Engineer: The target is a methyltransferase domain-containing protein from the Bacteroidota/Chlorobiota group.

Target sequence: MPSALRKWAYAHSGPLLKPASLFAWFFYSRFSDKIRLIIGSGDTLYKGWFPTDIKTLDLTNKKDFRRYFKKRKIDLVLIEHVLEHLEIADIEMMAQNIKEFANPNINIRVAVPDGFHADQAYIDHVRPGGTGPAADEHKHLFNYRSLSEIFVKFGYGFNLIEYWDEDRNFHSTYKNDDEKGHIKRCFLNHRKNKDGKPNYTSLIIDFYLTQP

Starting nanobody, numbered sequentially along the chain: QVQLVESGGGLVQAGDSLRLSCAASGRTLDNFQVAWFRQAPGKEREFVAAIVIPLKKTYYADSVRGRFTISKDNAKNTVNLRMNSLKSEDTAIYYCAASERISPLLVAPLRAYDYWGQGTQVTVSS

Modelled complex:
Amino acid sequence: MPSALRKWAYAHSGPLLKPASLFAWFFYSRFSDKIRLIIGSGDTLYKGWFPTDIKTLDLTNKKDFRRYFKKRKIDLVLIEHVLEHLEIADIEMMAQNIKEFANPNINIRVAVPDGFHADQAYIDHVRPGGTGPAADEHKHLFNYRSLSEIFVKFGYGFNLIEYWDEDRNFHSTYKNDDEKGHIKRCFLNHRKNKDGKPNYTSLIIDFYLTQP
Amino acid sequence: QVQLVESGGGLVQAGDSLRLSCAASGRTLDNFQVAWFRQAPGKEREFVAAIVIPLKKTYYADSVRGRFTISKDNAKNTVNLRMNSLKSEDTAIYYCAASERISPLLVAPLRAYDYWGQGTQVTVSS
Repeated sequence: MPSALRKWAYAHSGPLLKPASLFAWFFYSRFSDKIRLIIGSGDTLYKGWFPTDIKTLDLTNKKDFRRYFKKRKIDLVLIEHVLEHLEIADIEMMAQNIKEFANPNINIRVAVPDGFHADQAYIDHVRPGGTGPAADEHKHLFNYRSLSEIFVKFGYGFNLIEYWDEDRNFHSTYKNDDEKGHIKRCFLNHRKNKDGKPNYTSLIIDFYLTQP
Repeated sequence: QVQLVESGGGLVQAGDSLRLSCAASGRTLDNFQVAWFRQAPGKEREFVAAIVIPLKKTYYADSVRGRFTISKDNAKNTVNLRMNSLKSEDTAIYYCAASERISPLLVAPLRAYDYWGQGTQVTVSS
């Protein structure tokens, strides 16, 4: 099937997907001990995590947030390789909407391509207009400063989990099974890193609300 | 698990300079925010200075701005506080505090810090 036809069909499927998602949400929210969201989940399903997509929960639409989070606030958010596709203004609206509907102990785990990665081949693959898959749809190549500053503007604190610094040194404390969200595309889990070198990494930052 | 040990305190004359060091063990401070607090006899522990290490941003209490400098020693796992033009009101026990939970808009509250040293005495005479 031509990709243009698939894109058209997806764009017009929204009226059917949102009611189904809200129906699944009714049961998820009633029986889950914590509200754990996957933003832009695609085919990703993790036990105990509720999948969302722009067709079901639009990150810029506060009405969507009110529909889902009327009775239960958000505890955990996982956003893997989504934000580099969004306009900065939309990321800012998402950060504000999540904050309004968050429990005080919320953790938001974000993973994106890392613009400070030392390997030029990596950069050429992931940069806007680069040679990698979906790179022609990337709007940004973030680093730990540029990504963190977006959320800090709205009162978030952060914890750097995996990143390259300004001197191009690599840092990672990421662990599987820390209950804050599984990242597939990171130093620990990526198949390109079997030699123990950070051939593929993500910028991984955990954001949280600073308590008054 | 981070352990912090302060050093460099002592007795000095007003106008002198002094350098405090905070040595960390257990983990590197590369993704931490680190602060100095001080407590004079009979007073509450108060904020002196902070460094948000990954952002290379520094913060100072008004009472020390322009006289004190906080910095990270890149070769060592230490944070230093260089104190110039010392005054008798700078007399206090100085504490190092750290957290990997970075809060660039909230560096001064005691509750922002998870790890604390035992302190080093600074006494500034006449």

Analyst: All structures and binding changes here are computed predictions, not laboratory measurements.

Engineer: Tell me what Asp30→Ser in the nanobody does to predicted affinity for the target.

Analyst: It leaves it about unchanged. Asp30, in CDR1, only grazes the target's Tyr163 and His171, and serine does the same. Trading one small polar side chain for another seems to matter little at so light a contact. The starting design remains the template, the best so far, on which each new mutant is built.

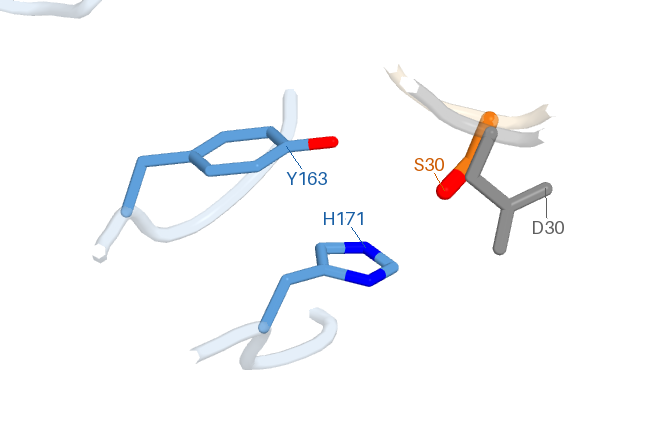
Asp30→Ser beside the target's Tyr163 and His171, with the old side chain gray, the new one orange and target residues blue. Here and below, any dashes link polar atoms that lie close in one sampled model; the text goes by what most predictions agree on, which may be fewer bonds.

Engineer: Is the Pro109→Tyr mutant worth synthesizing if my goal is tighter binding?

Analyst: Yes, likely worth it, as it is predicted to bind better. Pro109, in CDR3, has no lasting contact, while tyrosine just reaches the target's Pro212. Elsewhere, the nanobody's Pro54 gains a backbone hydrogen bond to the target's Arg145 and packing against Phe158. The nanobody's Leu105 settles against the target's Gly155, though its Asn31 loses a hydrogen bond to the target's Leu160 backbone. The benefit may come from this wider resettling more than from the ring's light touch. Tyr109 joins the template.

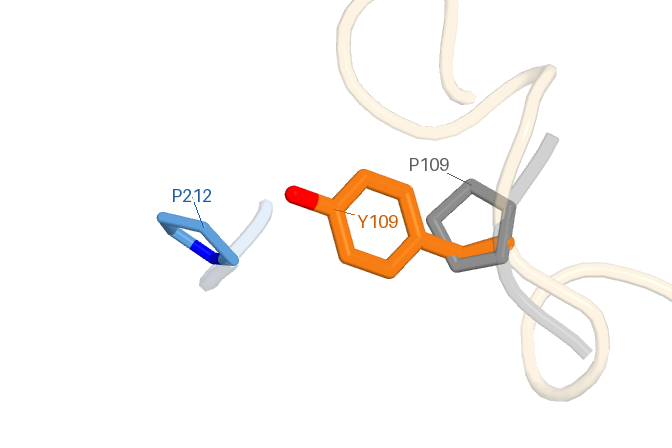
Pro109→Tyr, shown with the target's Pro212.

Engineer: Compare the Leu55→Met mutant with the template: which is predicted to bind more tightly?

Analyst: The template. Leu55, in CDR2, lies against Glu149 and Val152 on a target helix and Phe158 on a strand. Methionine keeps Val152 and Phe158 but loses Glu149, and the nanobody's neighboring Pro54 loses its backbone hydrogen bond to the target's Arg145. Both side chains are hydrophobic, so leucine's branched shape probably fits better.

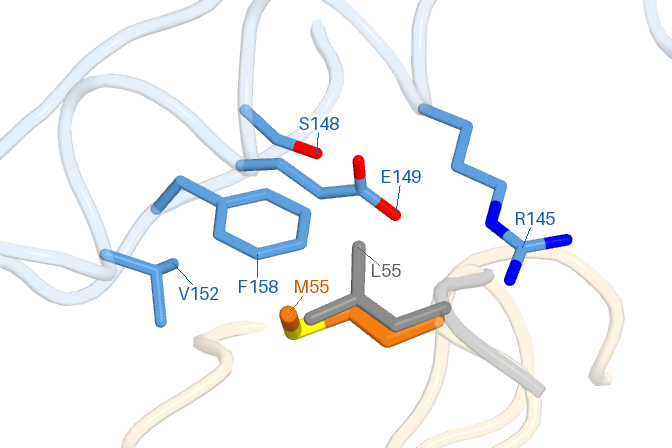
Leu55→Met among the target's Arg145, Ser148, Glu149, Val152 and Phe158.

Engineer: Is it true that Leu55→Lys would leave predicted binding unaffected?

Analyst: No, it would drop sharply. The mutant has no reliable docked arrangement, so its contacts can't be read. Lysine might seem a partner for the target's Glu149, but it replaces a leucine that also covers the target's Val152 and Phe158. Putting a charge against those nonpolar groups is probably costly.

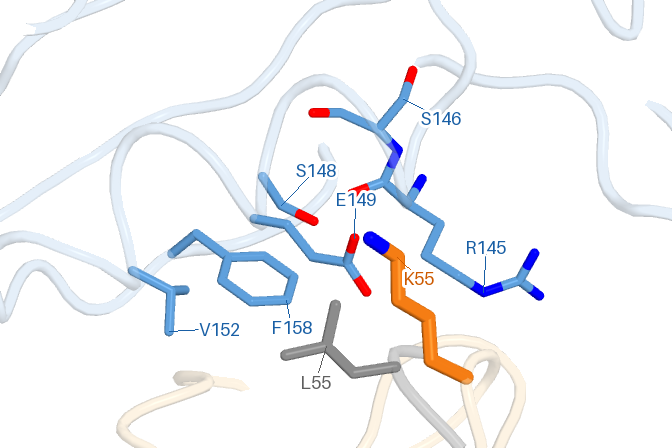
Leu55→Lys overlaid on the template's pose, with the target's Arg145, Ser146, Ser148, Glu149, Val152 and Phe158.

Engineer: How should the Arg101→Lys mutant rank against the template in predicted binding?

Analyst: Level with it. Arg101, in CDR3, rests against the target's Tyr208 and hydrogen-bonds to it through its own backbone, while sitting near the like-charged target Lys180. Lysine only brushes the target's Phe158 and Tyr208, yet does about as well. Another long, positive side chain appears to be enough. The template keeps arginine.

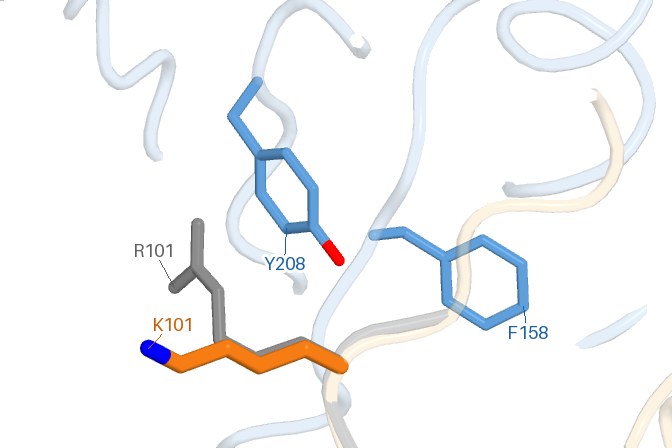
Arg101→Lys next to the target's Phe158 and Tyr208.

Engineer: Is the Leu55→Val mutant predicted to be the better binder here?

Analyst: No, it is predicted to be far worse, and no trustworthy complex emerges. Valine is hydrophobic but shorter than leucine and branches closer to the backbone, so it may be unable to span the target's Glu149, Val152 and Phe158. Taken with methionine, this suggests that reach and shape matter as well as greasiness.

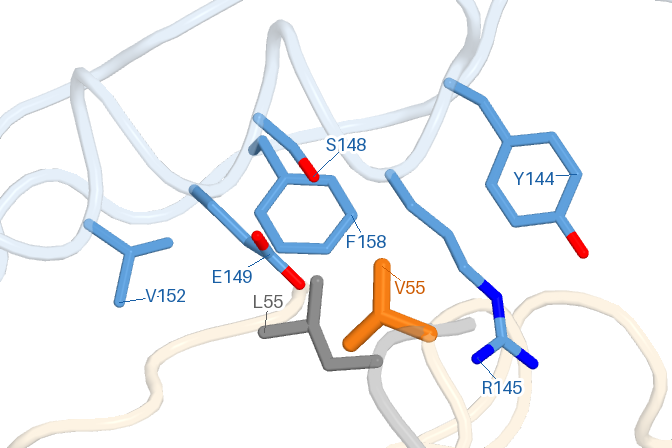
Leu55→Val with the target's Tyr144, Arg145, Ser148, Glu149, Val152 and Phe158.

Engineer: Tell me what Arg101→Asp does to predicted affinity.

Analyst: It lowers it greatly, leaving no dependable binding geometry. Charge alone would suggest the opposite, since arginine sits near the target's positive Lys180. Aspartate may be too short to lie along the target's Tyr208, or an acid may be unwelcome beside that ring. Without a credible structure, I can't separate those explanations.

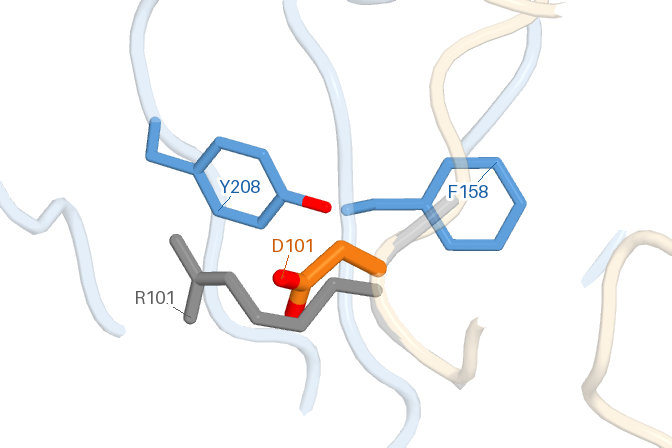
Arg101→Asp overlaid on the template's pose, with the target's Phe158 and Tyr208.

Engineer: Is Gln33→Met + Leu55→Met + Arg111→Glu worth synthesizing for tighter binding?

Analyst: No, it is predicted to bind worse. Position 33, in CDR1, makes no stable contact either way. Met55 again loses the target's Glu149. Arg111, in CDR3, hydrogen-bonds to the backbone of the target's Gln211 and Pro212 and leans on Pro212, and glutamate keeps none of that. Leu55→Met is unfavorable by itself, so the cost of the other swaps is unclear.

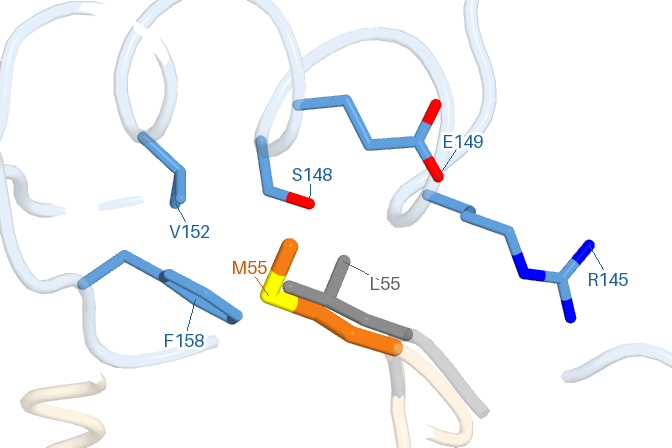
The Leu55→Met swap of this mutant, with the target's Arg145, Ser148, Glu149, Val152 and Phe158.

Engineer: Between Ile102→Met and the template, which is expected to bind more tightly?

Analyst: The template. Ile102, in CDR3, pairs backbone to backbone with the target's Phe158, packs against it, and makes a backbone hydrogen bond to the target's Tyr208. Methionine retains all of this, so the local contacts don't explain the drop. Farther off, the nanobody's Pro54 loses its hydrogen bond to the target's Arg145, although its Val52 and Ser103 pick up the target's Phe158 and Thr210, respectively. Isoleucine's branching may hold the extended backbone more firmly.

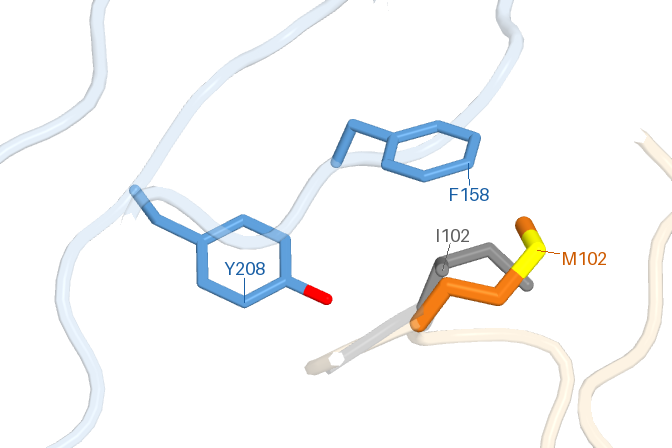
Ile102→Met against the target's Phe158 and Tyr208.

Engineer: Would Asn31→Lys + Ser103→Asp + Arg111→Pro leave predicted binding unaffected?

Analyst: No, it would drop. In CDR1, Lys31 keeps asparagine's packing against the target's Leu160 and Tyr163, and adds hydrogen bonds to Asn159 and the Leu160 backbone. In CDR3, Asp103 turns serine's faint contacts into packing against the target's Tyr208 and Thr210, with a hydrogen bond to Thr210.

However, Pro111 gives up arginine's hold on the target's Gln211 and Pro212. The nanobody's Arg101 also loses its hydrogen bond to the target's Tyr208, and its Leu105 leaves the target's Gly155. No swap can be singled out, but added hydrogen bonds don't guarantee a better design.

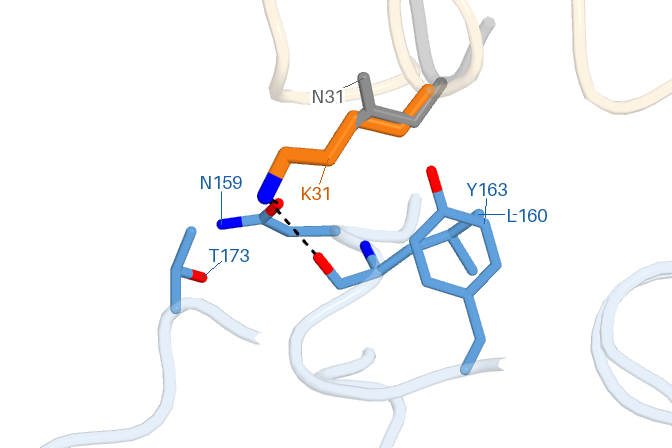
The Asn31→Lys swap of this mutant, with the target's Asn159, Leu160, Tyr163 and Thr173.

Engineer: Where should Leu55→Lys + Glu100→Thr + Leu106→Met rank in predicted binding?

Analyst: Far below the template, with no convincing placement on the target. In the template's CDR3, Glu100 skims the target's Phe158 and Asn159, and Leu106 lies on the target's loop from Thr210 to Pro212. Leu55→Lys alone gives a similar collapse, so this says little about the other swaps.

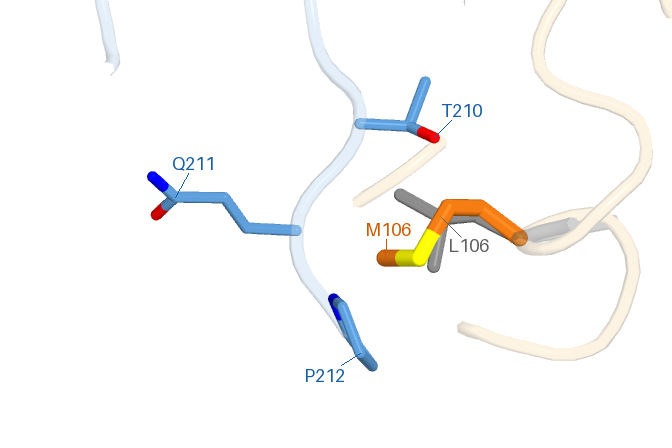
This mutant's Leu106→Met overlaid on the template's pose, with the target's Thr210, Gln211 and Pro212.

Engineer: Is Leu55→His + Arg101→Asp predicted to be the better binder?

Analyst: No, far worse, and the modelled complex is unreliable. It removes both the leucine on the target's Val152 and Phe158 and the arginine on its Tyr208. A polar histidine ring is plausibly a poor substitute for leucine, but Arg101→Asp could account for the result unaided.

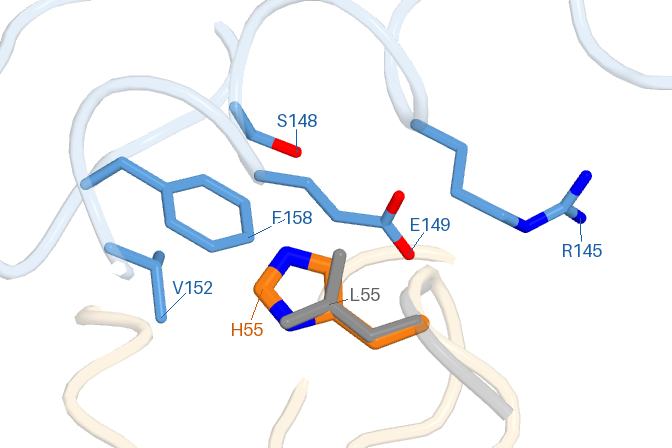
This mutant's Leu55→His overlaid on the template's pose, with the target's Arg145, Ser148, Glu149, Val152 and Phe158.

Engineer: Tell me what Asn31→Pro does to predicted affinity.

Analyst: It raises it. Proline sits against the target's Leu160 and Tyr163 just as asparagine does, so the contacts alone don't show why. Its nonpolar ring may suit those side chains better, and it may stiffen CDR1 in a useful shape. Pro31 joins Tyr109 in the template.

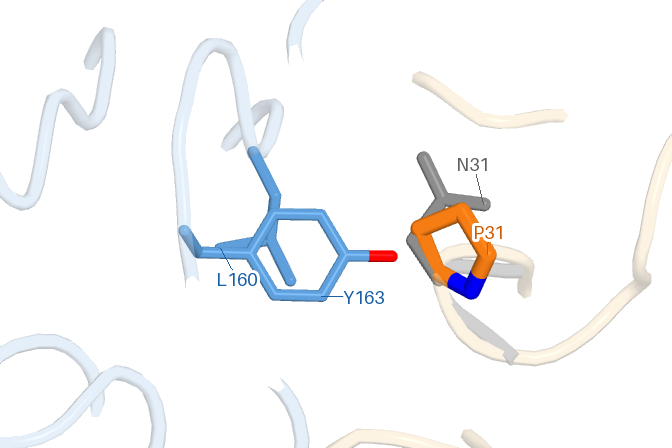
Asn31→Pro against the target's Leu160 and Tyr163.

Engineer: Is Ile53→Val + Leu106→Thr worth synthesizing if I want tighter binding?

Analyst: Yes, likely worth it, since predicted binding improves. Position 53, in CDR2, has no persistent target contact before or after. Thr106 touches the target's Thr210, Gln211 and Pro212 more lightly than leucine does, while the nanobody's Tyr109 now packs properly against that Pro212. A smaller residue at 106 may make room for the tyrosine, though neither swap is isolated. Both enter the template.

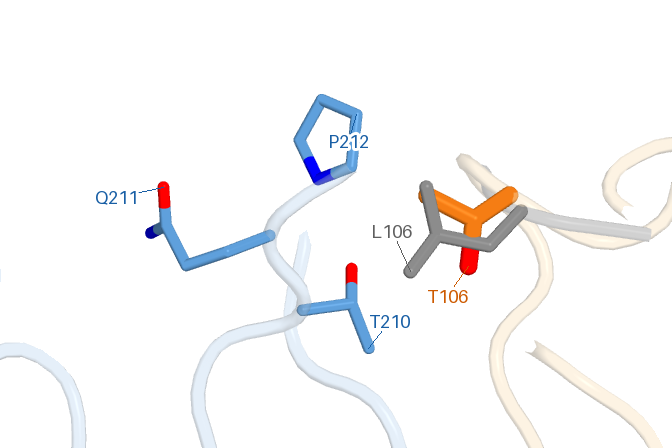
The Leu106→Thr swap of this mutant, with the target's Thr210, Gln211 and Pro212.

Engineer: Compare Asp30→Leu + Lys56→Tyr + Leu105→Asp with the template: which is predicted to bind more tightly?

Analyst: The mutant. Asp30 sits near the target's like-charged Asp165, whereas leucine packs against both Asp165 and Tyr163. Lys56, in CDR2, forms a salt bridge with the target's Glu166 but lies against its positive Arg145. Tyrosine keeps the Arg145 packing and hydrogen-bonds to Glu166 without the charge conflict.

In CDR3, Asp105 only grazes the target's Gly155 and Thr210, where leucine rested on Gly155. The nanobody's Leu55 also shifts, gaining the target's Arg145 and Glu149 and leaving Val152. Relieved repulsion and new packing are plausible causes, but the credit can't be divided. All of these swaps are carried forward.

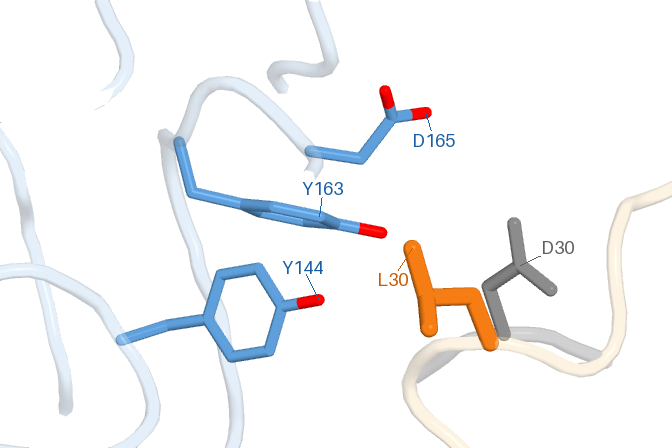
The Asp30→Leu swap of this mutant, with the target's Tyr144, Tyr163 and Asp165.

Engineer: Is it true that Pro31→Asp + Tyr56→Ser + Arg101→Glu would leave predicted binding unaffected?

Analyst: No, it would fall steeply. Asp31 still meets the target's Leu160 and Tyr163, but puts a charge against them. Ser56 loses tyrosine's contacts with the target's Arg145 and Glu166. Glu101 trades arginine's packing against the target's Tyr208 for a light touch there and on Phe158. Any of these may contribute, and the last echoes the poor result with aspartate at 101. The template stands.

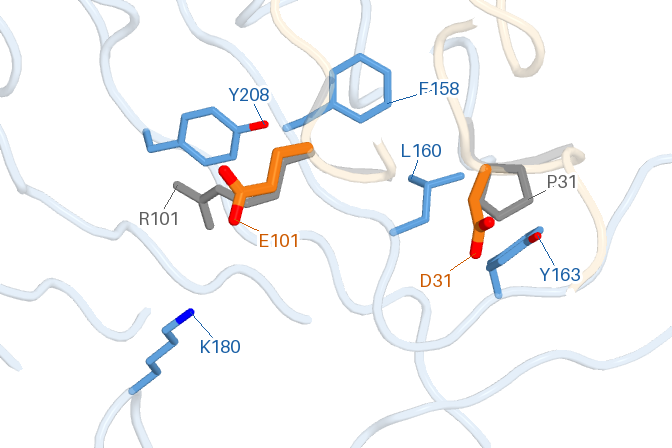
This mutant's Arg101→Glu and Pro31→Asp, with the target's Phe158, Leu160, Tyr163, Lys180 and Tyr208.

Engineer: Which design is best overall?

Analyst: The one carrying Asp30→Leu + Asn31→Pro + Ile53→Val + Lys56→Tyr + Leu105→Asp + Leu106→Thr + Pro109→Tyr. It is predicted to bind far better than the start, with a confidently modelled interface.

Its sequence: QVQLVESGGGLVQAGDSLRLSCAASGRTLLPFQVAWFRQAPGKEREFVAAIVVPLYKTYYADSVRGRFTISKDNAKNTVNLRMNSLKSEDTAIYYCAASERISPDTVAYLRAYDYWGQGTQVTVSS

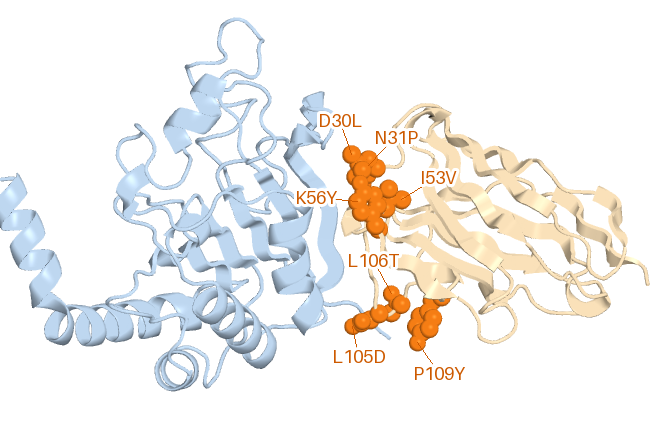
The whole final complex, with the target pale blue, the nanobody pale orange and side chains that differ from the start as orange spheres.

Engineer: What does this target want from a binder?

Analyst: The predictions favor a close fit around the target's Phe158 strand and the helix beside it. The nanobody's Ile102 pairs with that strand, its Pro54 covers the target's Tyr144, Phe158 and Leu160, and its Pro104 rests on the target's Val152. Position 55 prefers leucine to every replacement tried, and 101 a long, positive side chain beside the target's Tyr208.

Around that core, they favor nonpolar Leu30 and Pro31 against the target's Tyr163, and Tyr56 bridging the target's Arg145 and Glu166, though Leu30 and Tyr56 appear only as part of a joint gain. Tyr109 and Arg111 hold the target's loop at Pro212, and nearby positions 105 and 106 tolerate smaller, polar residues.

They argue against lysine, valine or methionine at 55, methionine at 102, and an acid at 101, however inviting the target's Lys180 looks. Replacing Arg111 also looks risky, although that evidence comes only from combined swaps.